A tryptophan, with its broad indole ring, sits in a helix near the start of the target chain and is the most distinctive residue of the site considered here. The target is a methyltransferase from Actinomycetes, possibly just one domain of it, and the binder is a 66-residue minibinder.

Target sequence: MFDRFGYEIGCWDLARFRQRAPQDTFAAQNLQWTLLPDVWPGNAVATGLFTSWLPYDEADSFLEVGCGAGVTAVTAALRGCSRVCALDISPAAARNTRLNAARHGVDASMTVLTSDLFSGLGQSDRFDLIYWNSPYAEAPADHRYETPLEYAVFDADYAMHRRYFADAPRHMTDGARLFLGFSETIGNSGRLGELAAEAGFTASVYRREVFSVALDVPGLPASDGETELDYVLYEFRQA

Starting binder: MDQKEILQAVQDAESGAEDIEKLIEKIEEMIKELKENPTENSELYIDLLEQALQQLKQEQEAEEEE

In silico complex, binder last:
Amino acid sequence: MFDRFGYEIGCWDLARFRQRAPQDTFAAQNLQWTLLPDVWPGNAVATGLFTSWLPYDEADSFLEVGCGAGVTAVTAALRGCSRVCALDISPAAARNTRLNAARHGVDASMTVLTSDLFSGLGQSDRFDLIYWNSPYAEAPADHRYETPLEYAVFDADYAMHRRYFADAPRHMTDGARLFLGFSETIGNSGRLGELAAEAGFTASVYRREVFSVALDVPGLPASDGETELDYVLYEFRQA
Amino acid sequence: MDQKEILQAVQDAESGAEDIEKLIEKIEEMIKELKENPTENSELYIDLLEQALQQLKQEQEAEEEE
């Protein structure tokens, strides 16, 4: 059975994003970024933490799955990765990332593709550092994706997570490092570990931060207290 | 300054504050305090608050151009 707690947080996040006042730009990583309609820039705390934590200095090539507005992929190029590939299932997100690559002067080192996970890559495309800030919330197996934004929040039956682990090895160089941005509070970490193990990976925590937040989420018990929320960057190694 | 206050201010900015000028002033004070009394995650919190501040100033500017 899927994790109802995380699913309801995911619904709440999506609803709140849809109610935000329009904005054409946003600040992150001490830079300004273009934001196109129907592109979710991601949770600012999660994006900020994960982008800051990734070990770019040890990689010549970087691949991001689910690039959104492009903050992490563009940052990888700015931090010296000589070849960066950014993938998103949303054509609007891919276009947004291209705009931000050009805005920050790194478009010559970046390839941006509309892609269902790895599907847009060639069979010989391999990377030193692979990263996905995944949709944390598990959704029911029969979940119907009605807008591109839902792919940023939900994964029905964790089917996209299963495919990530199954397909990543063909795109890893020798000594490549595989990462996933996640939340154990929102996501089903037990299920995640099982899916990684099915593909021959063992998971370890690379970095984690824990926060206390006051949440008022419809569909969950009301609380006058605080809820613990985490963001974790997992690393996965093959056996 | 605790993490709850920071996240609440970011949340208020995202939901369209009733008094934009007052929230701007509050966030500016929070940023100043974090710069003067840095903690382990101050850079991240400042980034969050500056993102919220930019959102609010864009909303204020749009209202004035009407």

Every structure and outcome here is computed, and none has been tested by experiment. Each candidate is a mutation of the working design, meaning the best one so far. At first this is the starting binder, which has no reliably predicted placement on the target.

Q: If glutamine 55, in the binder's third helix, were changed to phenylalanine, would predicted binding suffer?

A: Yes, it would. An aromatic ring replaces a polar amide, but neither version settles convincingly on the target, so no contact explains the decline. Gln55 stays.

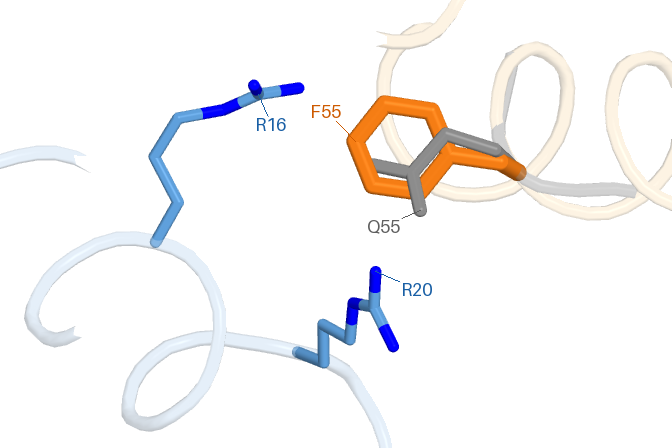
Glutamine 55 to phenylalanine near target Arg16 and Arg20, with the old binder laid onto the new pose, the old side chain gray, the new one orange and target residues blue. The close-ups each come from a single predicted structure, whose polar contacts are dashed; a bond that most other predictions lack is treated as absent in the text.

Q: Is tyrosine 45 to isoleucine, also in the third helix, expected to increase affinity?

A: No; a decrease is expected. A branched aliphatic side chain replaces the phenol ring, and the binder's position remains too uncertain to say why that hurts. Tyr45 is retained.

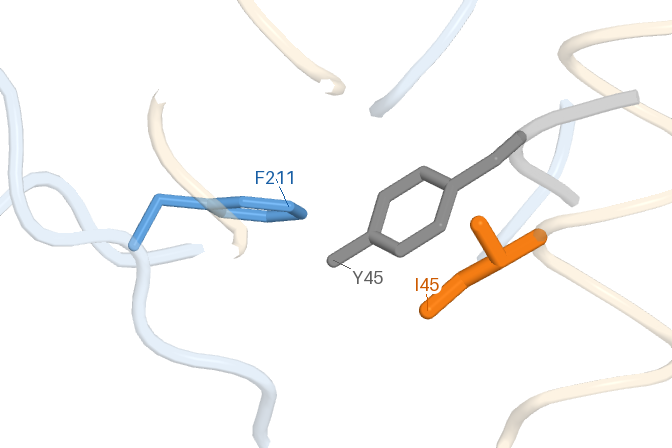
Tyrosine 45 to isoleucine, with target Phe211.

Q: How does glutamate 40 to tyrosine, in a binder loop, alter predicted recognition of the target?

A: Recognition worsens. The mutation trades a negative charge for a ring, with no trustworthy interface to interpret before or after. The working design keeps Glu40.

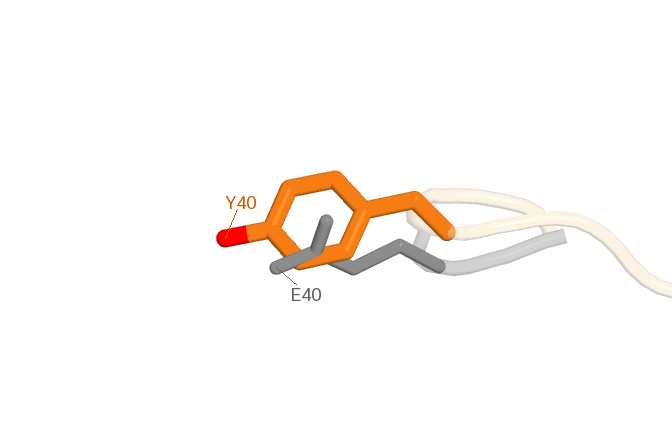
Glutamate 40 to tyrosine, with the old binder laid onto the new pose and no target residue close enough to draw.

Q: Is the glutamine 11 to asparagine variant, altered in the first helix, predicted to hold the target more tightly?

A: Seemingly not; its grip loosens. The amide survives on a shorter stalk, but the docking is still unresolved and offers no explanation. Gln11 stays.

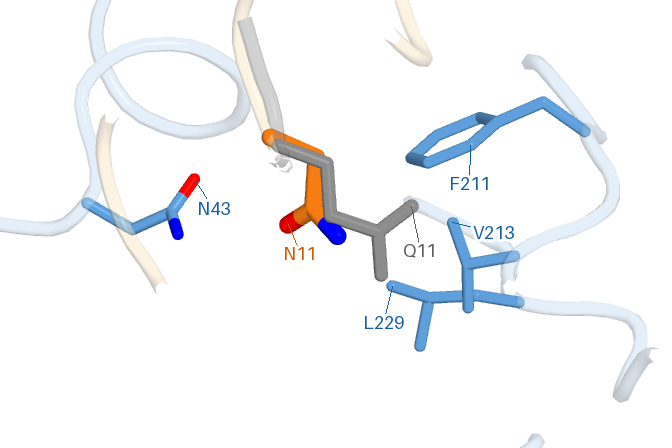
Glutamine 11 to asparagine near target Asn43, Phe211, Val213 and Leu229, with the old binder laid onto the new pose.

Q: If serine 15, in the first helix, were changed to histidine, would predicted binding suffer?

A: No, it would actually improve. With serine the binder had no dependable placement. Now His15 rests against the target's Trp12, and its backbone forms a hydrogen bond with target Arg16. An imidazole offers the indole a flat surface that serine lacks, which may help anchor the helix. His15 enters the working design.

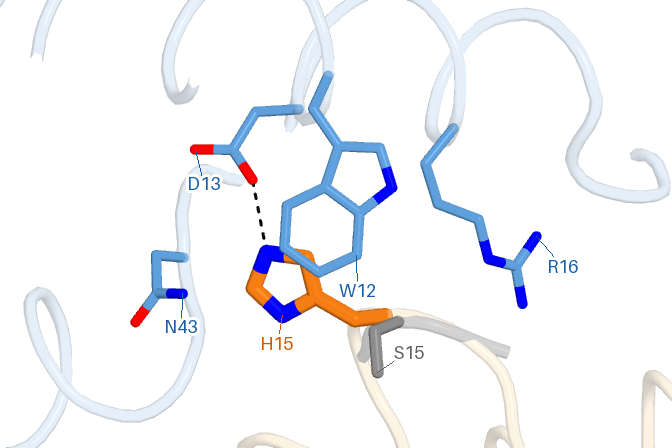
Serine 15 to histidine near target Trp12, Asp13, Arg16 and Asn43, with the old binder laid onto the new pose.

Q: Is glutamine 55 to arginine expected to increase affinity?

A: Yes, an increase is expected. Gln55 only grazes the target's Arg20 and Gln23, whereas the longer arginine lies against both. The added contact apparently outweighs having a positive charge near Arg20.

Changes elsewhere may contribute too. Binder Gln11 gains contact with target Val213 and a hydrogen bond to Tyr231, and binder Gln54 meets target Phe26, while binder Glu14 loses its hydrogen bond to target Asn43. Arg55 is carried forward.

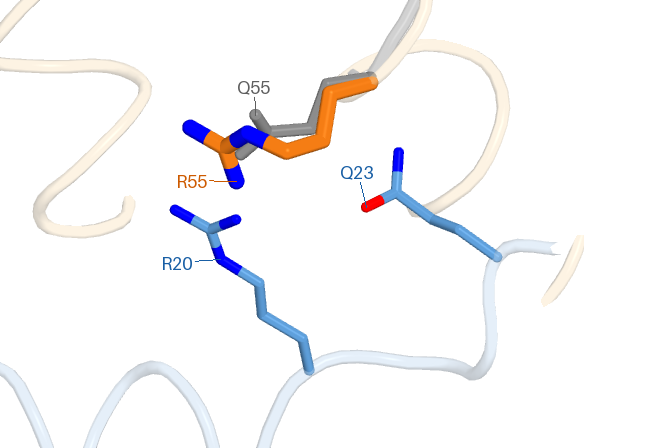
Glutamine 55 to arginine, with target Arg20 and Gln23.

Q: How does arginine 55 to serine alter predicted recognition?

A: Recognition worsens sharply. Serine removes the charge beside target Arg20, but is probably too short to keep the contact with Arg20 and Gln23. The binder can no longer be placed reliably, and Arg55 stays.

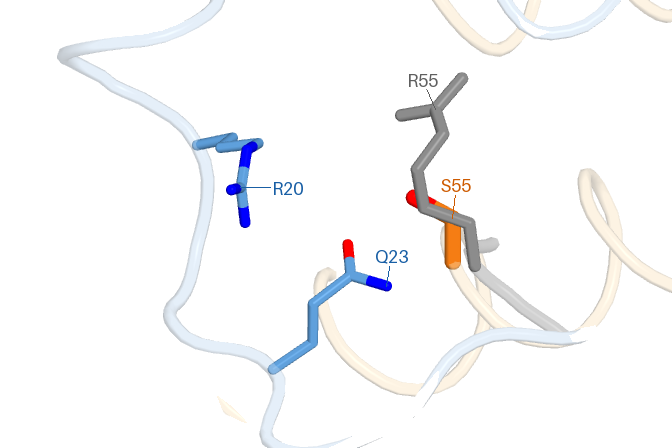
Arginine 55 to serine, with target Arg20 and Gln23.

Q: Is the glutamine 11 to alanine variant predicted to hold the target more tightly?

A: Seemingly not; its grip loosens greatly. Gln11 nestles among the target's Val45, Phe211, Val213 and Leu229 and hydrogen-bonds to Tyr231. With alanine, no convincing complex emerges, presumably because a methyl group leaves this greasy patch uncovered and cannot make the bond. The working design keeps Gln11.

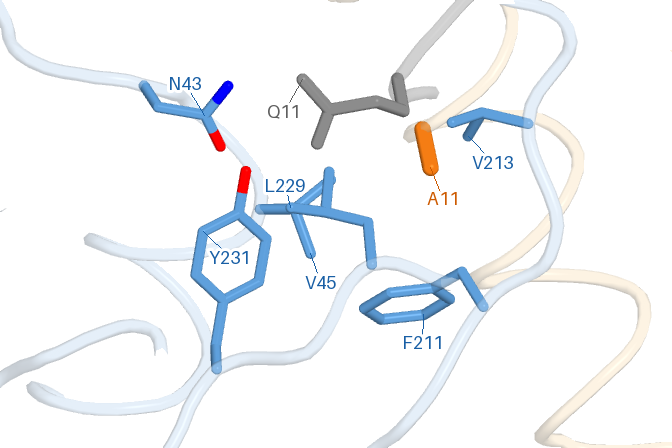
Glutamine 11 to alanine, with target Asn43, Val45, Phe211, Val213, Leu229 and Tyr231.

Q: If arginine 55 were changed to lysine, would predicted binding suffer?

A: Yes, severely. Lysine keeps the charge and much of the length, yet the binder's placement becomes uncertain. This suggests that the arginine's flat guanidinium group matters against target Arg20 and Gln23, since such groups can lie together despite their like charges. Arg55 remains.

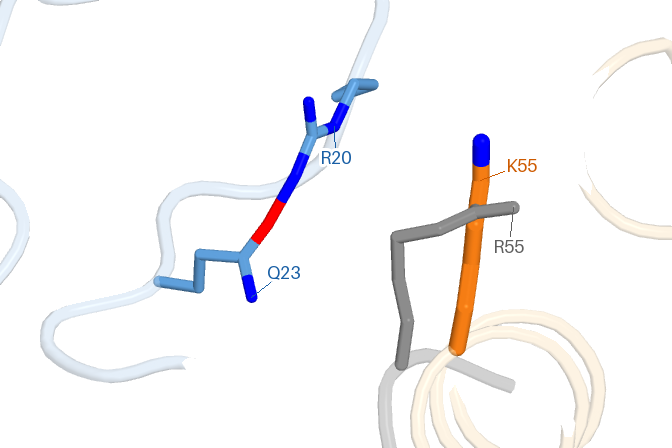
Arginine 55 to lysine, with target Arg20 and Gln23.

Q: Is glutamine 51 to glutamate, in the third helix, expected to increase affinity?

A: No; a large decrease is expected. Gln51 lies against the target's Ala27, Ala28 and Ala44 and hydrogen-bonds to the backbone of Ala27. With glutamate there is no credible docking. The shape is similar, but a charge may be costly to bury among alanines, and a carboxylate cannot donate a hydrogen bond. The mutation is dropped.

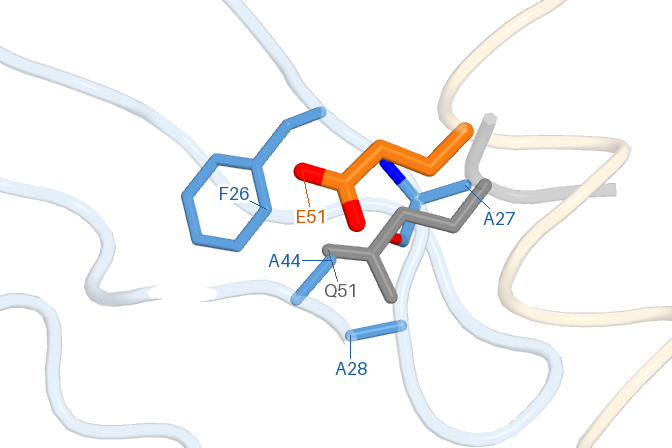
Glutamine 51 to glutamate, with target Phe26, Ala27, Ala28 and Ala44.

Q: How does glutamine 51 to valine alter predicted recognition?

A: Recognition becomes much worse, and the binder again loses its defined position. A nonpolar residue might seem to suit the target's alanines, but valine branches close to the backbone and may crowd them. It also gives up the bond to Ala27. Gln51 stays.

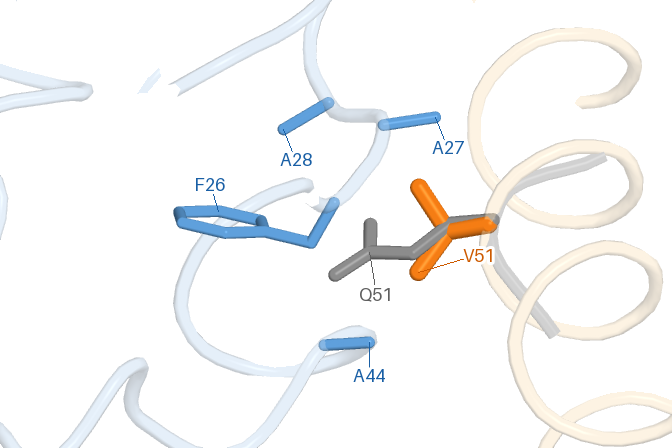
Glutamine 51 to valine, with target Phe26, Ala27, Ala28 and Ala44.

Q: Is the leucine 44 to aspartate variant, altered in the third helix, predicted to hold the target more tightly?

A: Seemingly not; its grip is far looser. Leu44 leans on Ser52 in a target helix, while the aspartate variant finds no dependable seat. A short, charged side chain probably covers this surface poorly and may also unsettle the binder's own helix. Leu44 is retained.

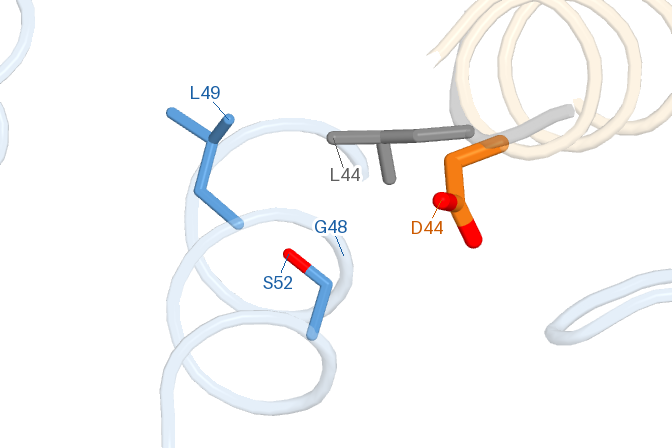
Leucine 44 to aspartate near target Gly48, Leu49 and Ser52, with the variant laid onto the earlier design's pose.

Q: If lysine 4, in the first helix, were changed to arginine, would predicted binding suffer?

A: No, it would hold about steady. Both side chains lie against the target's Phe211, and arginine adds a hydrogen bond to the backbone of Val210. That bond brings no clear benefit, perhaps because water competes for it. The working design keeps Lys4.

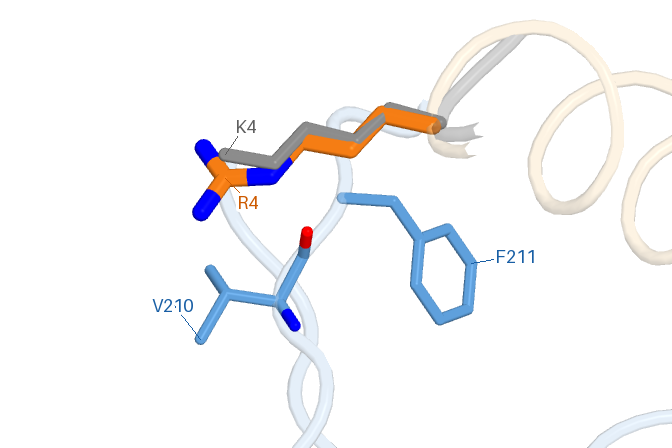
Lysine 4 to arginine, with target Val210 and Phe211.

Q: Is glutamine 51 to glycine expected to increase affinity?

A: Yes, a large increase is expected. Glycine gives up the glutamine's hydrogen bond and close fit against target Ala27, Ala28 and Ala44, and merely brushes Ala27. Binder Gln54 also loses contact with target Phe26 and Ala27.

These losses do not explain the gain. One reading is that space is tight here: glutamine is tolerated, charged glutamate and branched valine are not, and having no side chain lets the helix sit more comfortably. Gly51 joins the working design.

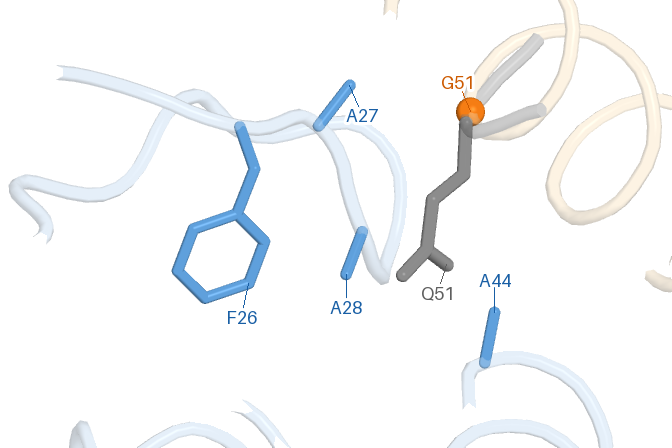
Glutamine 51 to glycine, with target Phe26, Ala27, Ala28 and Ala44.

Q: How does glutamine 11 to phenylalanine alter predicted recognition?

A: Recognition improves. The glutamine's hydrogen bonds to target Asn43 and Tyr231 disappear, as does its contact with Val45. The ring keeps Phe211, Val213 and Leu229 as neighbours and also reaches Trp12 and Leu215, while binder His15 gains a hydrogen bond to target Asp13. Filling this hydrophobic pocket seems to matter more than the lost bonds, consistent with the poorer results for the smaller alanine and asparagine. Phe11 is kept.

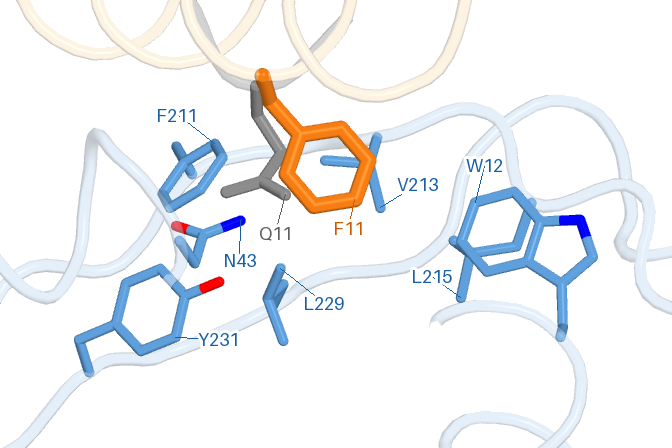
Glutamine 11 to phenylalanine, with target Trp12, Asn43, Phe211, Val213, Leu215, Leu229 and Tyr231.

The best design overall combines Phe11, His15, Gly51 and Arg55. Its predicted binding is far better than the starting binder's, and its interface is modelled with confidence.

Final binder: MDQKEILQAVFDAEHGAEDIEKLIEKIEEMIKELKENPTENSELYIDLLEGALQRLKQEQEAEEEE

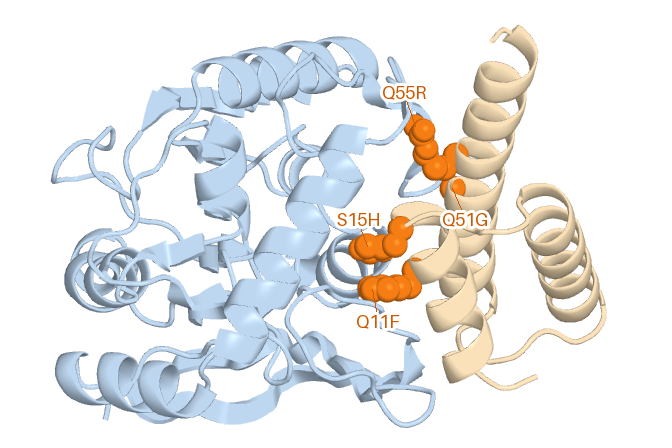
The whole final complex, with the target pale blue, the binder pale orange and the side chains that differ from the start as orange spheres.

For the binder's first helix, the predictions favor a large aromatic side chain at position 11, filling the pocket of target Trp12, Phe211, Val213, Leu215 and Leu229. At 15 they favor histidine, which lies against Trp12 and bonds to Asp13. Lysine and arginine serve about equally at 4, beside target Phe211. Binder Leu7 and Val10 cover target Val45, and binder Gln8 bonds to target Ser212 and Glu226, though these positions remain untested.

In the third helix, the predictions favor leucine at 44 against target Ser52, glycine at 51 facing target Ala27, and arginine at 55. In the final model that arginine lies along target Arg20 and hydrogen-bonds to Gln23 and the backbone of Ala21. Untested polar residues complete this face: binder Asp47 bonds to the target backbone at Gln29 and Asn30, binder Gln54 to target Gln32, and binder Gln58 to target Gln23 and Thr25.

The predictions argue against shrinking position 11, putting aspartate at 44, using glutamate or valine at 51, or replacing Arg55 with serine or even lysine. Overall, they favor bulk in the hydrophobic pocket and clearance beside the target's alanines, even at the cost of hydrogen bonds.